# Edits to a minibinder against Sphingopyxis RadC

The starting design is a 76-residue minibinder modelled against the DNA repair protein RadC from Sphingopyxis, possibly a single domain of it. Every structure and outcome here reflects a prediction, not a laboratory measurement.

Target: MILLEPIDKLPRAAGAAGFVSRDAEDAIARHLLRPMLFADREIALLAGFDAYGRLAGLESAAGDTTGRCVITPSCWNRLLGQRVATVLMAHNHPSGIARPSDADLRCTQEAGQFLRLLGIDLSDHLIFVESGHFSFRGAGLI

Starting design: MTEREELERRRDEVLERLRKALPKNNILIQHLPGPDGKYIVVVYIIREVGPGRAQIEWHDLTIEEAERFAEEKERQ

Modelled complex:
Amino acid sequence: MILLEPIDKLPRAAGAAGFVSRDAEDAIARHLLRPMLFADREIALLAGFDAYGRLAGLESAAGDTTGRCVITPSCWNRLLGQRVATVLMAHNHPSGIARPSDADLRCTQEAGQFLRLLGIDLSDHLIFVESGHFSFRGAGLI
Amino acid sequence: MTEREELERRRDEVLERLRKALPKNNILIQHLPGPDGKYIVVVYIIREVGPGRAQIEWHDLTIEEAERFAEEKERQ
């Protein structure tokens, strides 16, 4: 029996500036996240993957248009009730500017710290605009 | 063409067929290691059912089964 690596892995590291052009987006970004983030307001998503890489949960923090990255305890409870090993965070910037805000930086750090206490990996945080996305991991911020 | 490349091409075709057959849903397809050292195809059918909520239906399939799955959905 030969063990196989998953063909469709979680998003790869981006270029030096942390930006991934739309043409270079992987299947998760292109087919799962981007379609759910197509809006004229900020929408935040949490995608949970199990230890085998299977998408186990998808939750949204709809309605937060202030730029505050606030993930409610109920959102966490729904996501983490699904045997999750890895969390991928995503949101969009309708402004077209992919650079993370100070609130984005804080929220990412807090989410990572929270997940780490539970033995769960925060794989990345992606900020989507029309031309592509910014990757926190690609930029070395996590 | 490698076996992986052929599998990816077949997956992409299944994806496009399912998108056409299920326009109200978001479709995601993953290739993951299966129990017999062969890849399985996990087809996710995702429907937004309210603000911030989505239902996820998934099917662990061979690529041949995924192709038949697409065919079935095209008939509905």

The binder presents a helix and three strands. Its H31 pairs backbone to backbone with target I7, while its P33 and Y39 rest on the same target loop. Binder L32, Y44, W58 and D60 surround target R54. Binder L28 and I56 cover hydrophobic side chains, its L15 and R19 meet target H31, and its G52 hydrogen-bonds to the backbone of target S60. Edits always refer to the binder, and each variant is compared with the working design, the best so far.

1. The L32Y/P33F change seems to hurt predicted binding. Binder L32 and P33 originally fit against target L4, P6, G53 and R54, but the variant cannot be placed reliably. Two aromatic rings may crowd these loops, though neither can be blamed alone. The start remains the working design.

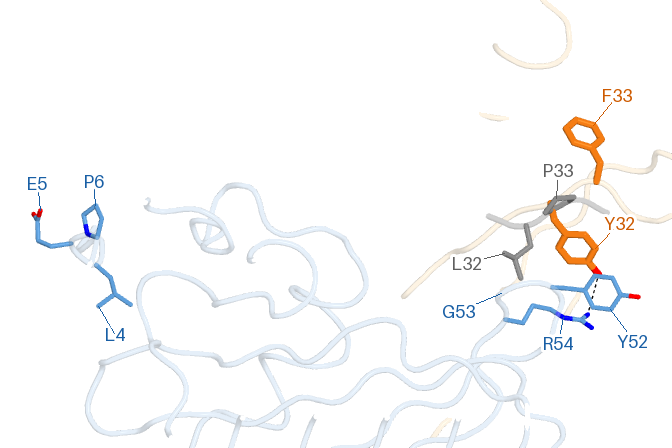
L32Y/P33F near target L4, P6, G53 and R54, with old side chains gray, new ones orange and target residues blue. The close-ups each come from a single predicted structure, whose polar contacts are dashed; only those that persist from model to model count as bonds in the text.

2. In variant R19K/Y39S, predicted binding is roughly preserved. Binder K19 keeps the hydrogen bond to target H31, whereas the small serine gives up tyrosine's contacts with target L4 through I7. Those contacts appear dispensable, but with no gain, the working design stays.

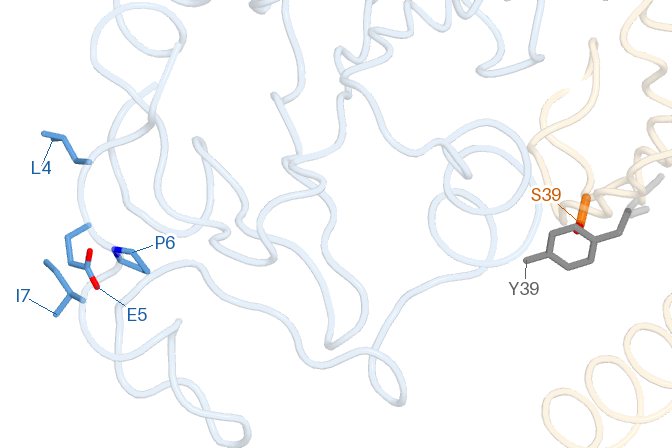
Y39S beside target L4, E5, P6 and I7.

3. For the L15A/W58E variant, modelled binding improves greatly. Alanine loses leucine's contact with target H31, glutamate forms a salt bridge with target R54 where tryptophan only packed, and the binder shifts. Charge pairing is a plausible cause, although the smaller helix residue may also help the binder settle. Both edits are carried forward.

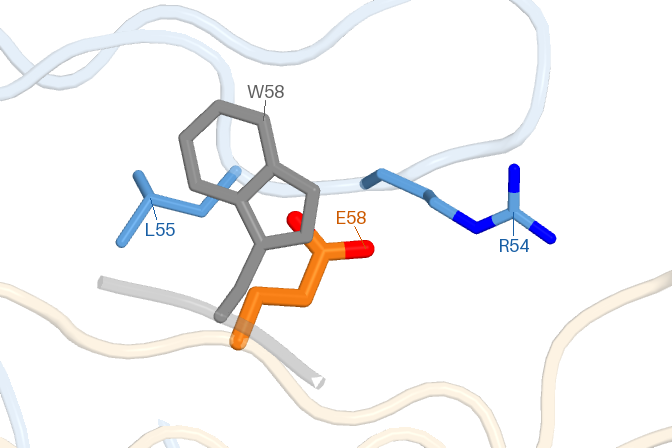
W58E beside target R54 and L55.

4. The V42E/I56V change sharply decreases the binder's predicted affinity. Binder E42 makes a salt bridge to target R54, which valine only grazed, but the bridge from binder E58 disappears. The shorter binder V56 also loses target L58. Competition between acids and lost packing could each contribute, and neither edit is kept.

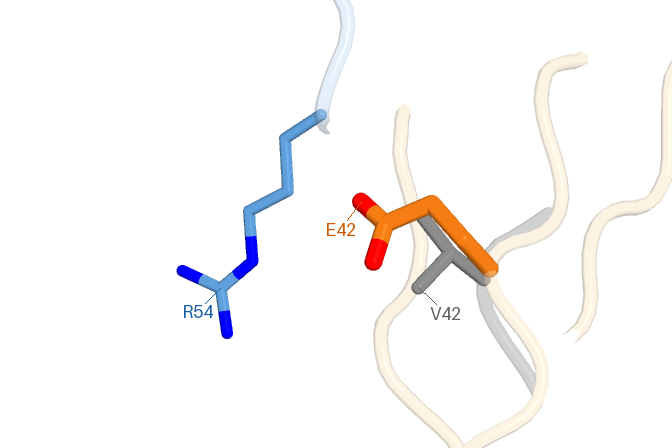
V42E beside target R54.

5. The N26Y change appears to weaken modelled binding. Asparagine touches target P35, and tyrosine reaches target M36 as well. The binder moves, however, gaining some contacts while losing others at target A27, G53 and R54. Accommodating the ring may cost more than it returns, so asparagine stays.

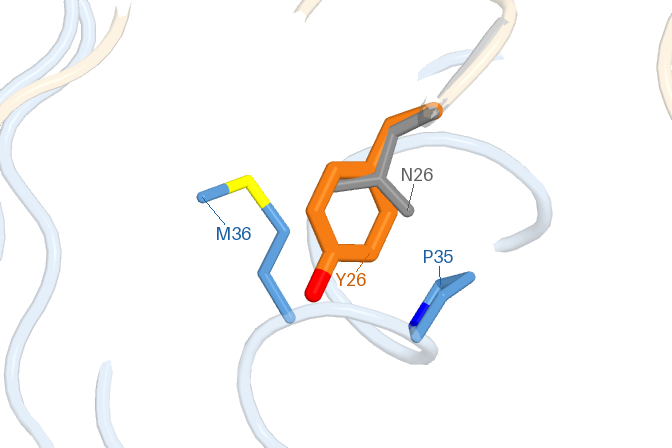
N26Y near target P35 and M36, with the old binder laid onto the new pose.

6. With I40A/Y44F, computed binding is about the same. Binder I40 had only brushed target R54. Phenylalanine still lies against target L55 but lacks the hydroxyl that bonded to its backbone. Binder Q30 picks up a bond to that backbone, perhaps compensating. The working design is unchanged.

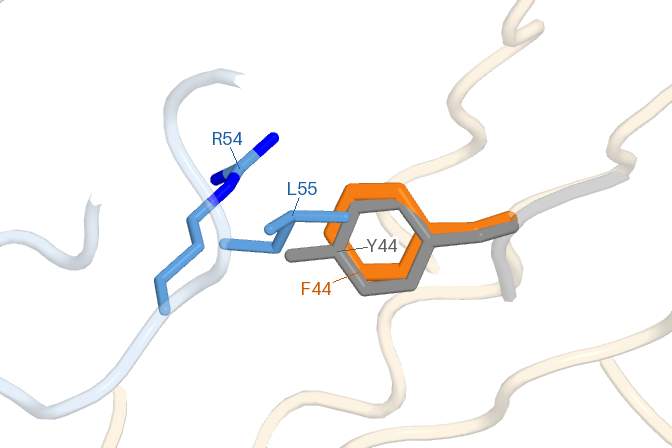
Y44F near target R54 and L55, with the old binder superimposed on the new pose.

7. For the I40L/Y44A variant, predicted binding deteriorates badly. Alanine removes both the ring and the hydroxyl that met target L55, and no dependable placement emerges. Comparison with phenylalanine suggests that the ring matters, although the accompanying edit differs too. Both edits are dropped.

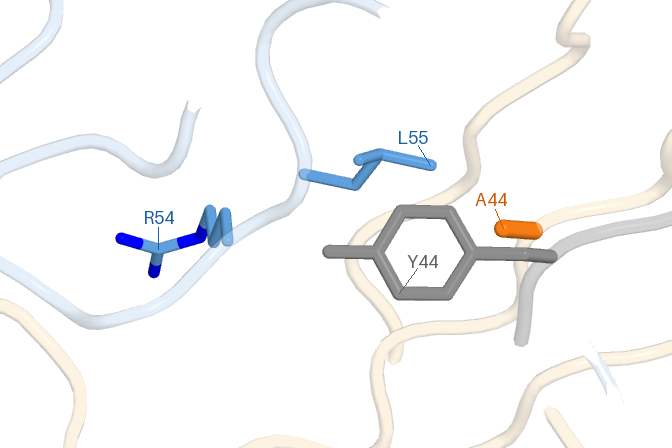
Y44A beside target R54 and L55.

8. The N26T/L32Y change greatly lowers expected affinity. Binder residue 26 moves from target P35 to target L32. The new tyrosine retains leucine's contacts with target G53 and R54 and adds a hydrogen bond to the G53 backbone. Yet the binder shifts, and its I46 and E48 leave the target helix, which may outweigh that bond. The pair is set aside.

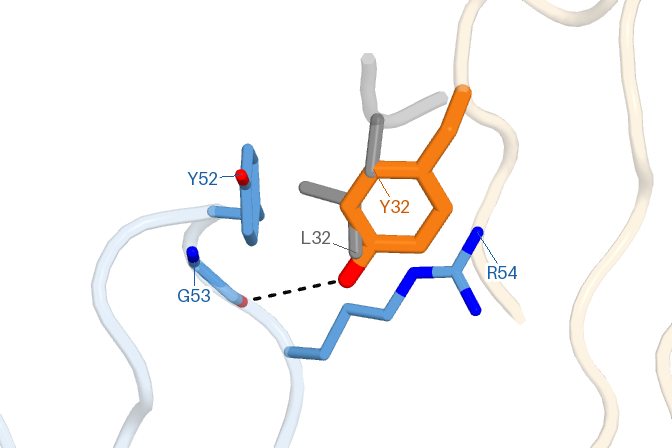
L32Y beside target Y52, G53 and R54.

9. The A54Y change seems to help predicted binding. Alanine reaches only target M36, while tyrosine also spreads across target L58, E59 and S60 and hydrogen-bonds to S60. The larger side chain probably fills space between the target's helix and strand. The pose adjusts, pairing binder D12 with target R30, and A54Y joins the working design.

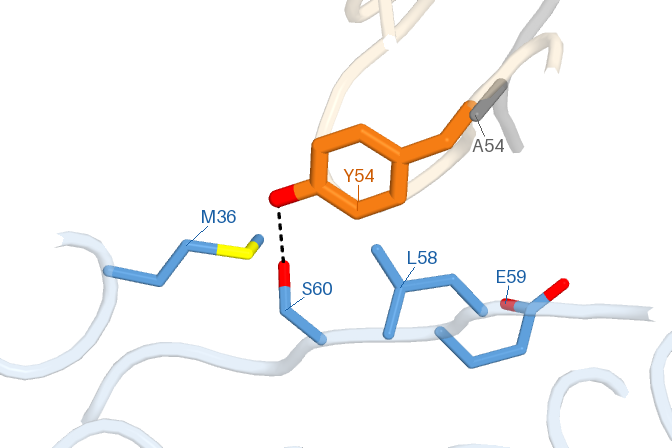
A54Y among target M36, L58, E59 and S60, with the old binder laid onto the new pose.

10. In variant L32Q/E58W, modelled binding is much diminished. Glutamine replaces leucine's packing against target R54 with a hydrogen bond, tryptophan replaces the salt bridge with packing, and the binder shifts. This fits a preference for an acid at binder position 58, without isolating it. Neither edit is retained.

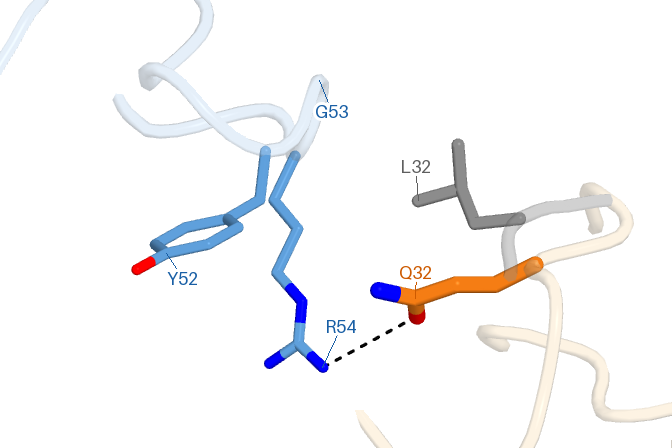
L32Q beside target Y52, G53 and R54.

11. For the R19P/G52A variant, binding is predicted to fall steeply. Binder R19 had only glancing contacts, but proline tends to disrupt a helix. Alanine loses the backbone bond to target S60, possibly because the binder loop needs glycine's flexibility. Either could be responsible, and both are discarded.

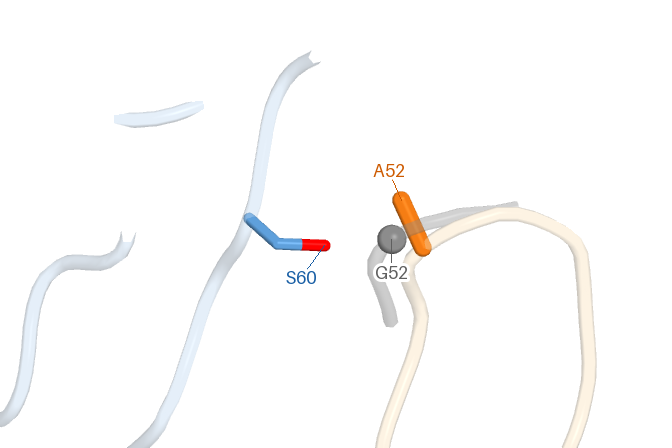
G52A beside target S60.

12. The R11Y/Y54M change hardly alters predicted affinity. Binder position 11 loses its contact with target H31 but also sheds a positive charge near target R30. Methionine still covers target M36 and L58 without bonding to S60. That hydrophobic coverage may suffice, or the edits may offset each other. The working design keeps R11 and Y54.

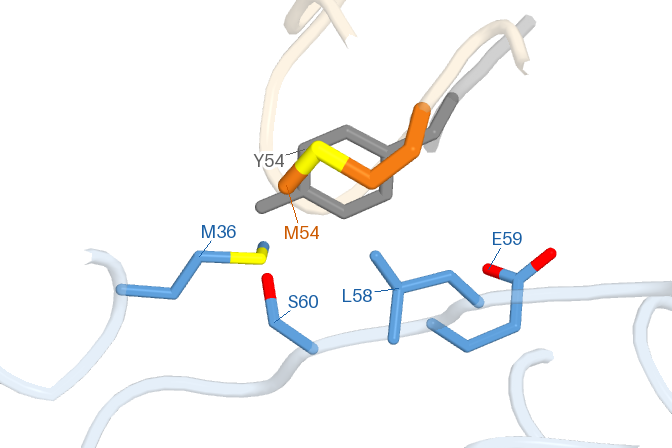
Y54M among target M36, L58, E59 and S60.

13. The L32E change looks harmful to modelled binding. Glutamate trades leucine's packing for a salt bridge with target R54, but the pose shifts and binder D12 loses its bridge to target R30. With binder E58 and D60 already nearby, another acid may be worth less than a nonpolar contact. Leucine stays.

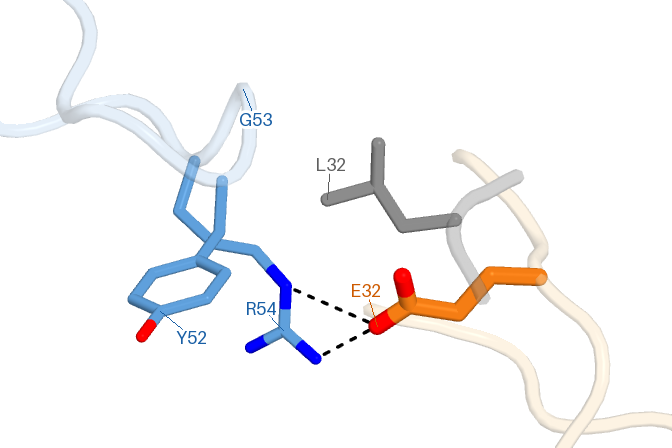
L32E beside target Y52, G53 and R54.

14. With Q30L/V42D, computed binding is diminished. Leucine touches target D8 but cannot make glutamine's hydrogen bond to the target G53 backbone. Aspartate turns a marginal contact with target R54 into a salt bridge. The lost bond or the crowding of acids may explain the decline, and the pair is not kept.

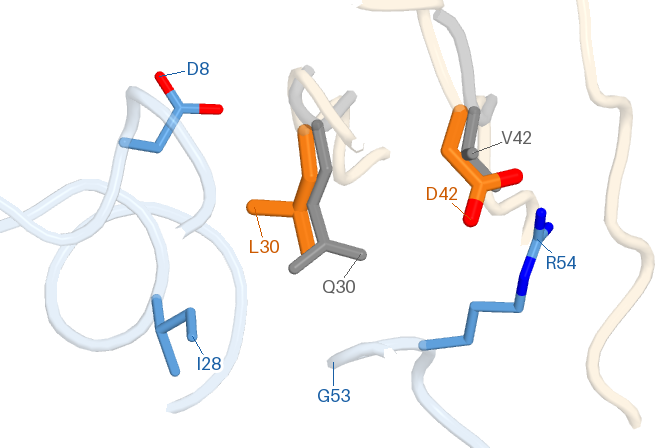
Q30L/V42D near target D8, I28, G53 and R54, with the old binder superimposed on the new pose.

15. For the V42I/Y44F variant, expected binding deteriorates severely. Isoleucine presses more closely on target R54 than valine did, while phenylalanine keeps its packing but loses the bond to the target L55 backbone. Y44F was tolerated earlier, which casts suspicion on added bulk at binder position 42, though the background has also changed. Both edits are left behind.

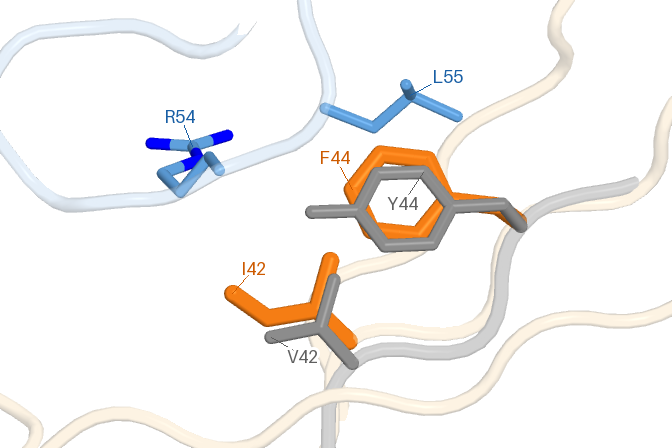
V42I/Y44F beside target R54 and L55.

16. The A15H/H31I change increases the binder's predicted affinity. Binder H15 touches target H31, as alanine did. Binder H31 has no stable contact in the working design, whereas isoleucine lies against target I7 and restores backbone bonds to target I7 and D8. Its branched, strand-favoring side chain may steady that pairing, although the edits are not tested separately. Both are carried forward.

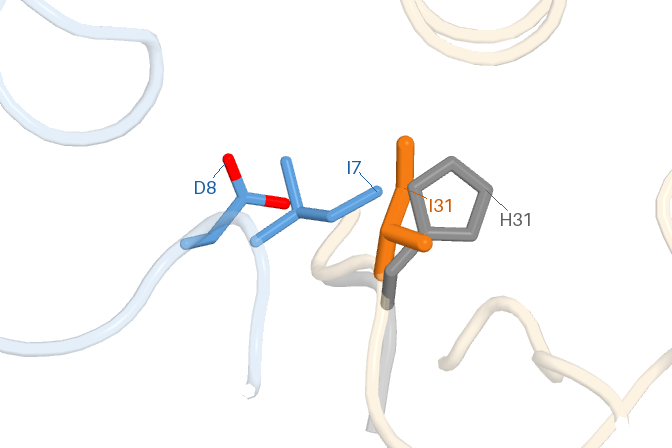
H31I near target I7 and D8, with the old binder laid onto the new pose.

17. The L7A/Q30Y change seems to hurt predicted binding greatly. Alanine gives up only a faint contact with target I7. Tyrosine reaches target I28 and F49 but abandons glutamine's hydrogen bonds to the backbones of target G53 and L55. Losing these polar anchors is a likely cause, though L7A could also affect the binder's helix. Neither is adopted.

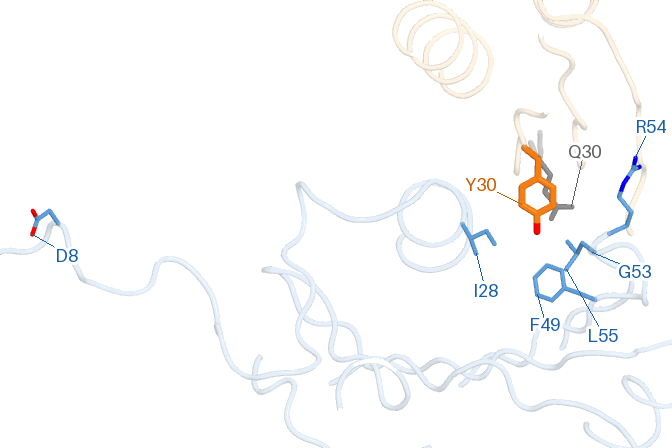
Q30Y among target D8, I28, F49, G53, R54 and L55.

18. In variant Y39K, modelled binding is essentially preserved. Tyrosine touches target L4 and I7 and bonds to the target E5 backbone, while lysine makes no lasting contact. As with serine, the loss appears to cost little. The working design keeps Y39.

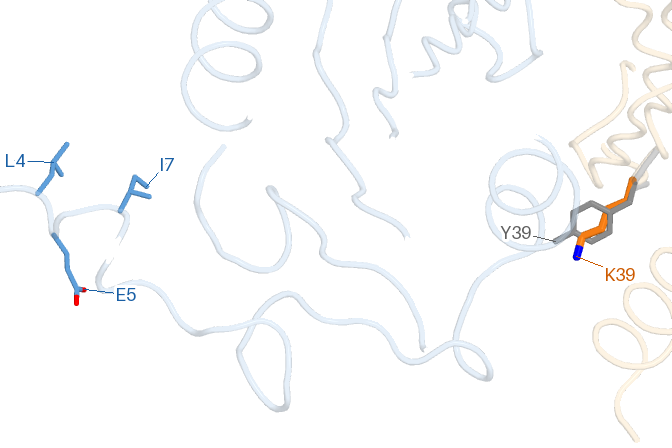
Y39K beside target L4, E5 and I7.

The best design overall carries L15H/H31I/A54Y/W58E relative to the start. It is predicted to bind far better, with a confidently modelled interface.

Final design: MTEREELERRRDEVHERLRKALPKNNILIQILPGPDGKYIVVVYIIREVGPGRYQIEEHDLTIEEAERFAEEKERQ

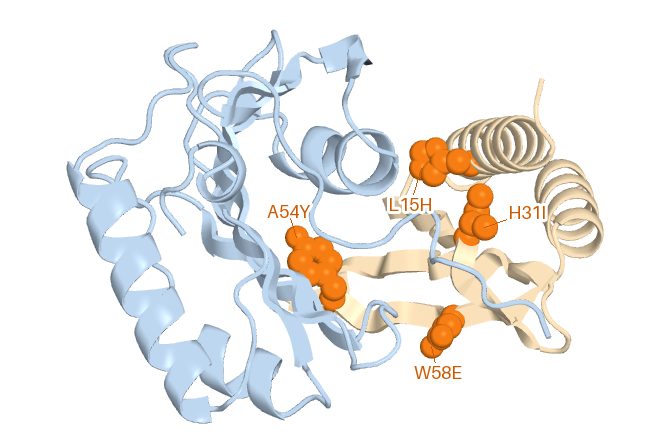
The whole final complex, with the target pale blue, the binder pale orange and side chains that differ from the start as orange spheres.

The predictions favor a binder that holds both the target's backbone and its side chains. They point to an acid at binder position 58 for target R54, a large side chain at binder 54 to cover target M36 and L58, and isoleucine at binder 31 beside target I7. The support for the acid and the isoleucine comes from edits paired with changes at binder 15. Also favored are binder Q30 for bonds to the target backbone, an aromatic ring at binder 44 against target L55, leucine at binder 32, and glycine at binder 52 beside target S60. Binder position 39 appears tolerant.

On the binder, the predictions argue against extra acids at 32 or 42, bulky rings at 26, 30, 32 or 33, added bulk at 42, and proline in the first helix, though most of these warnings also rest on paired edits. A new contact tends to be favored only when the rest of the interface can accommodate it.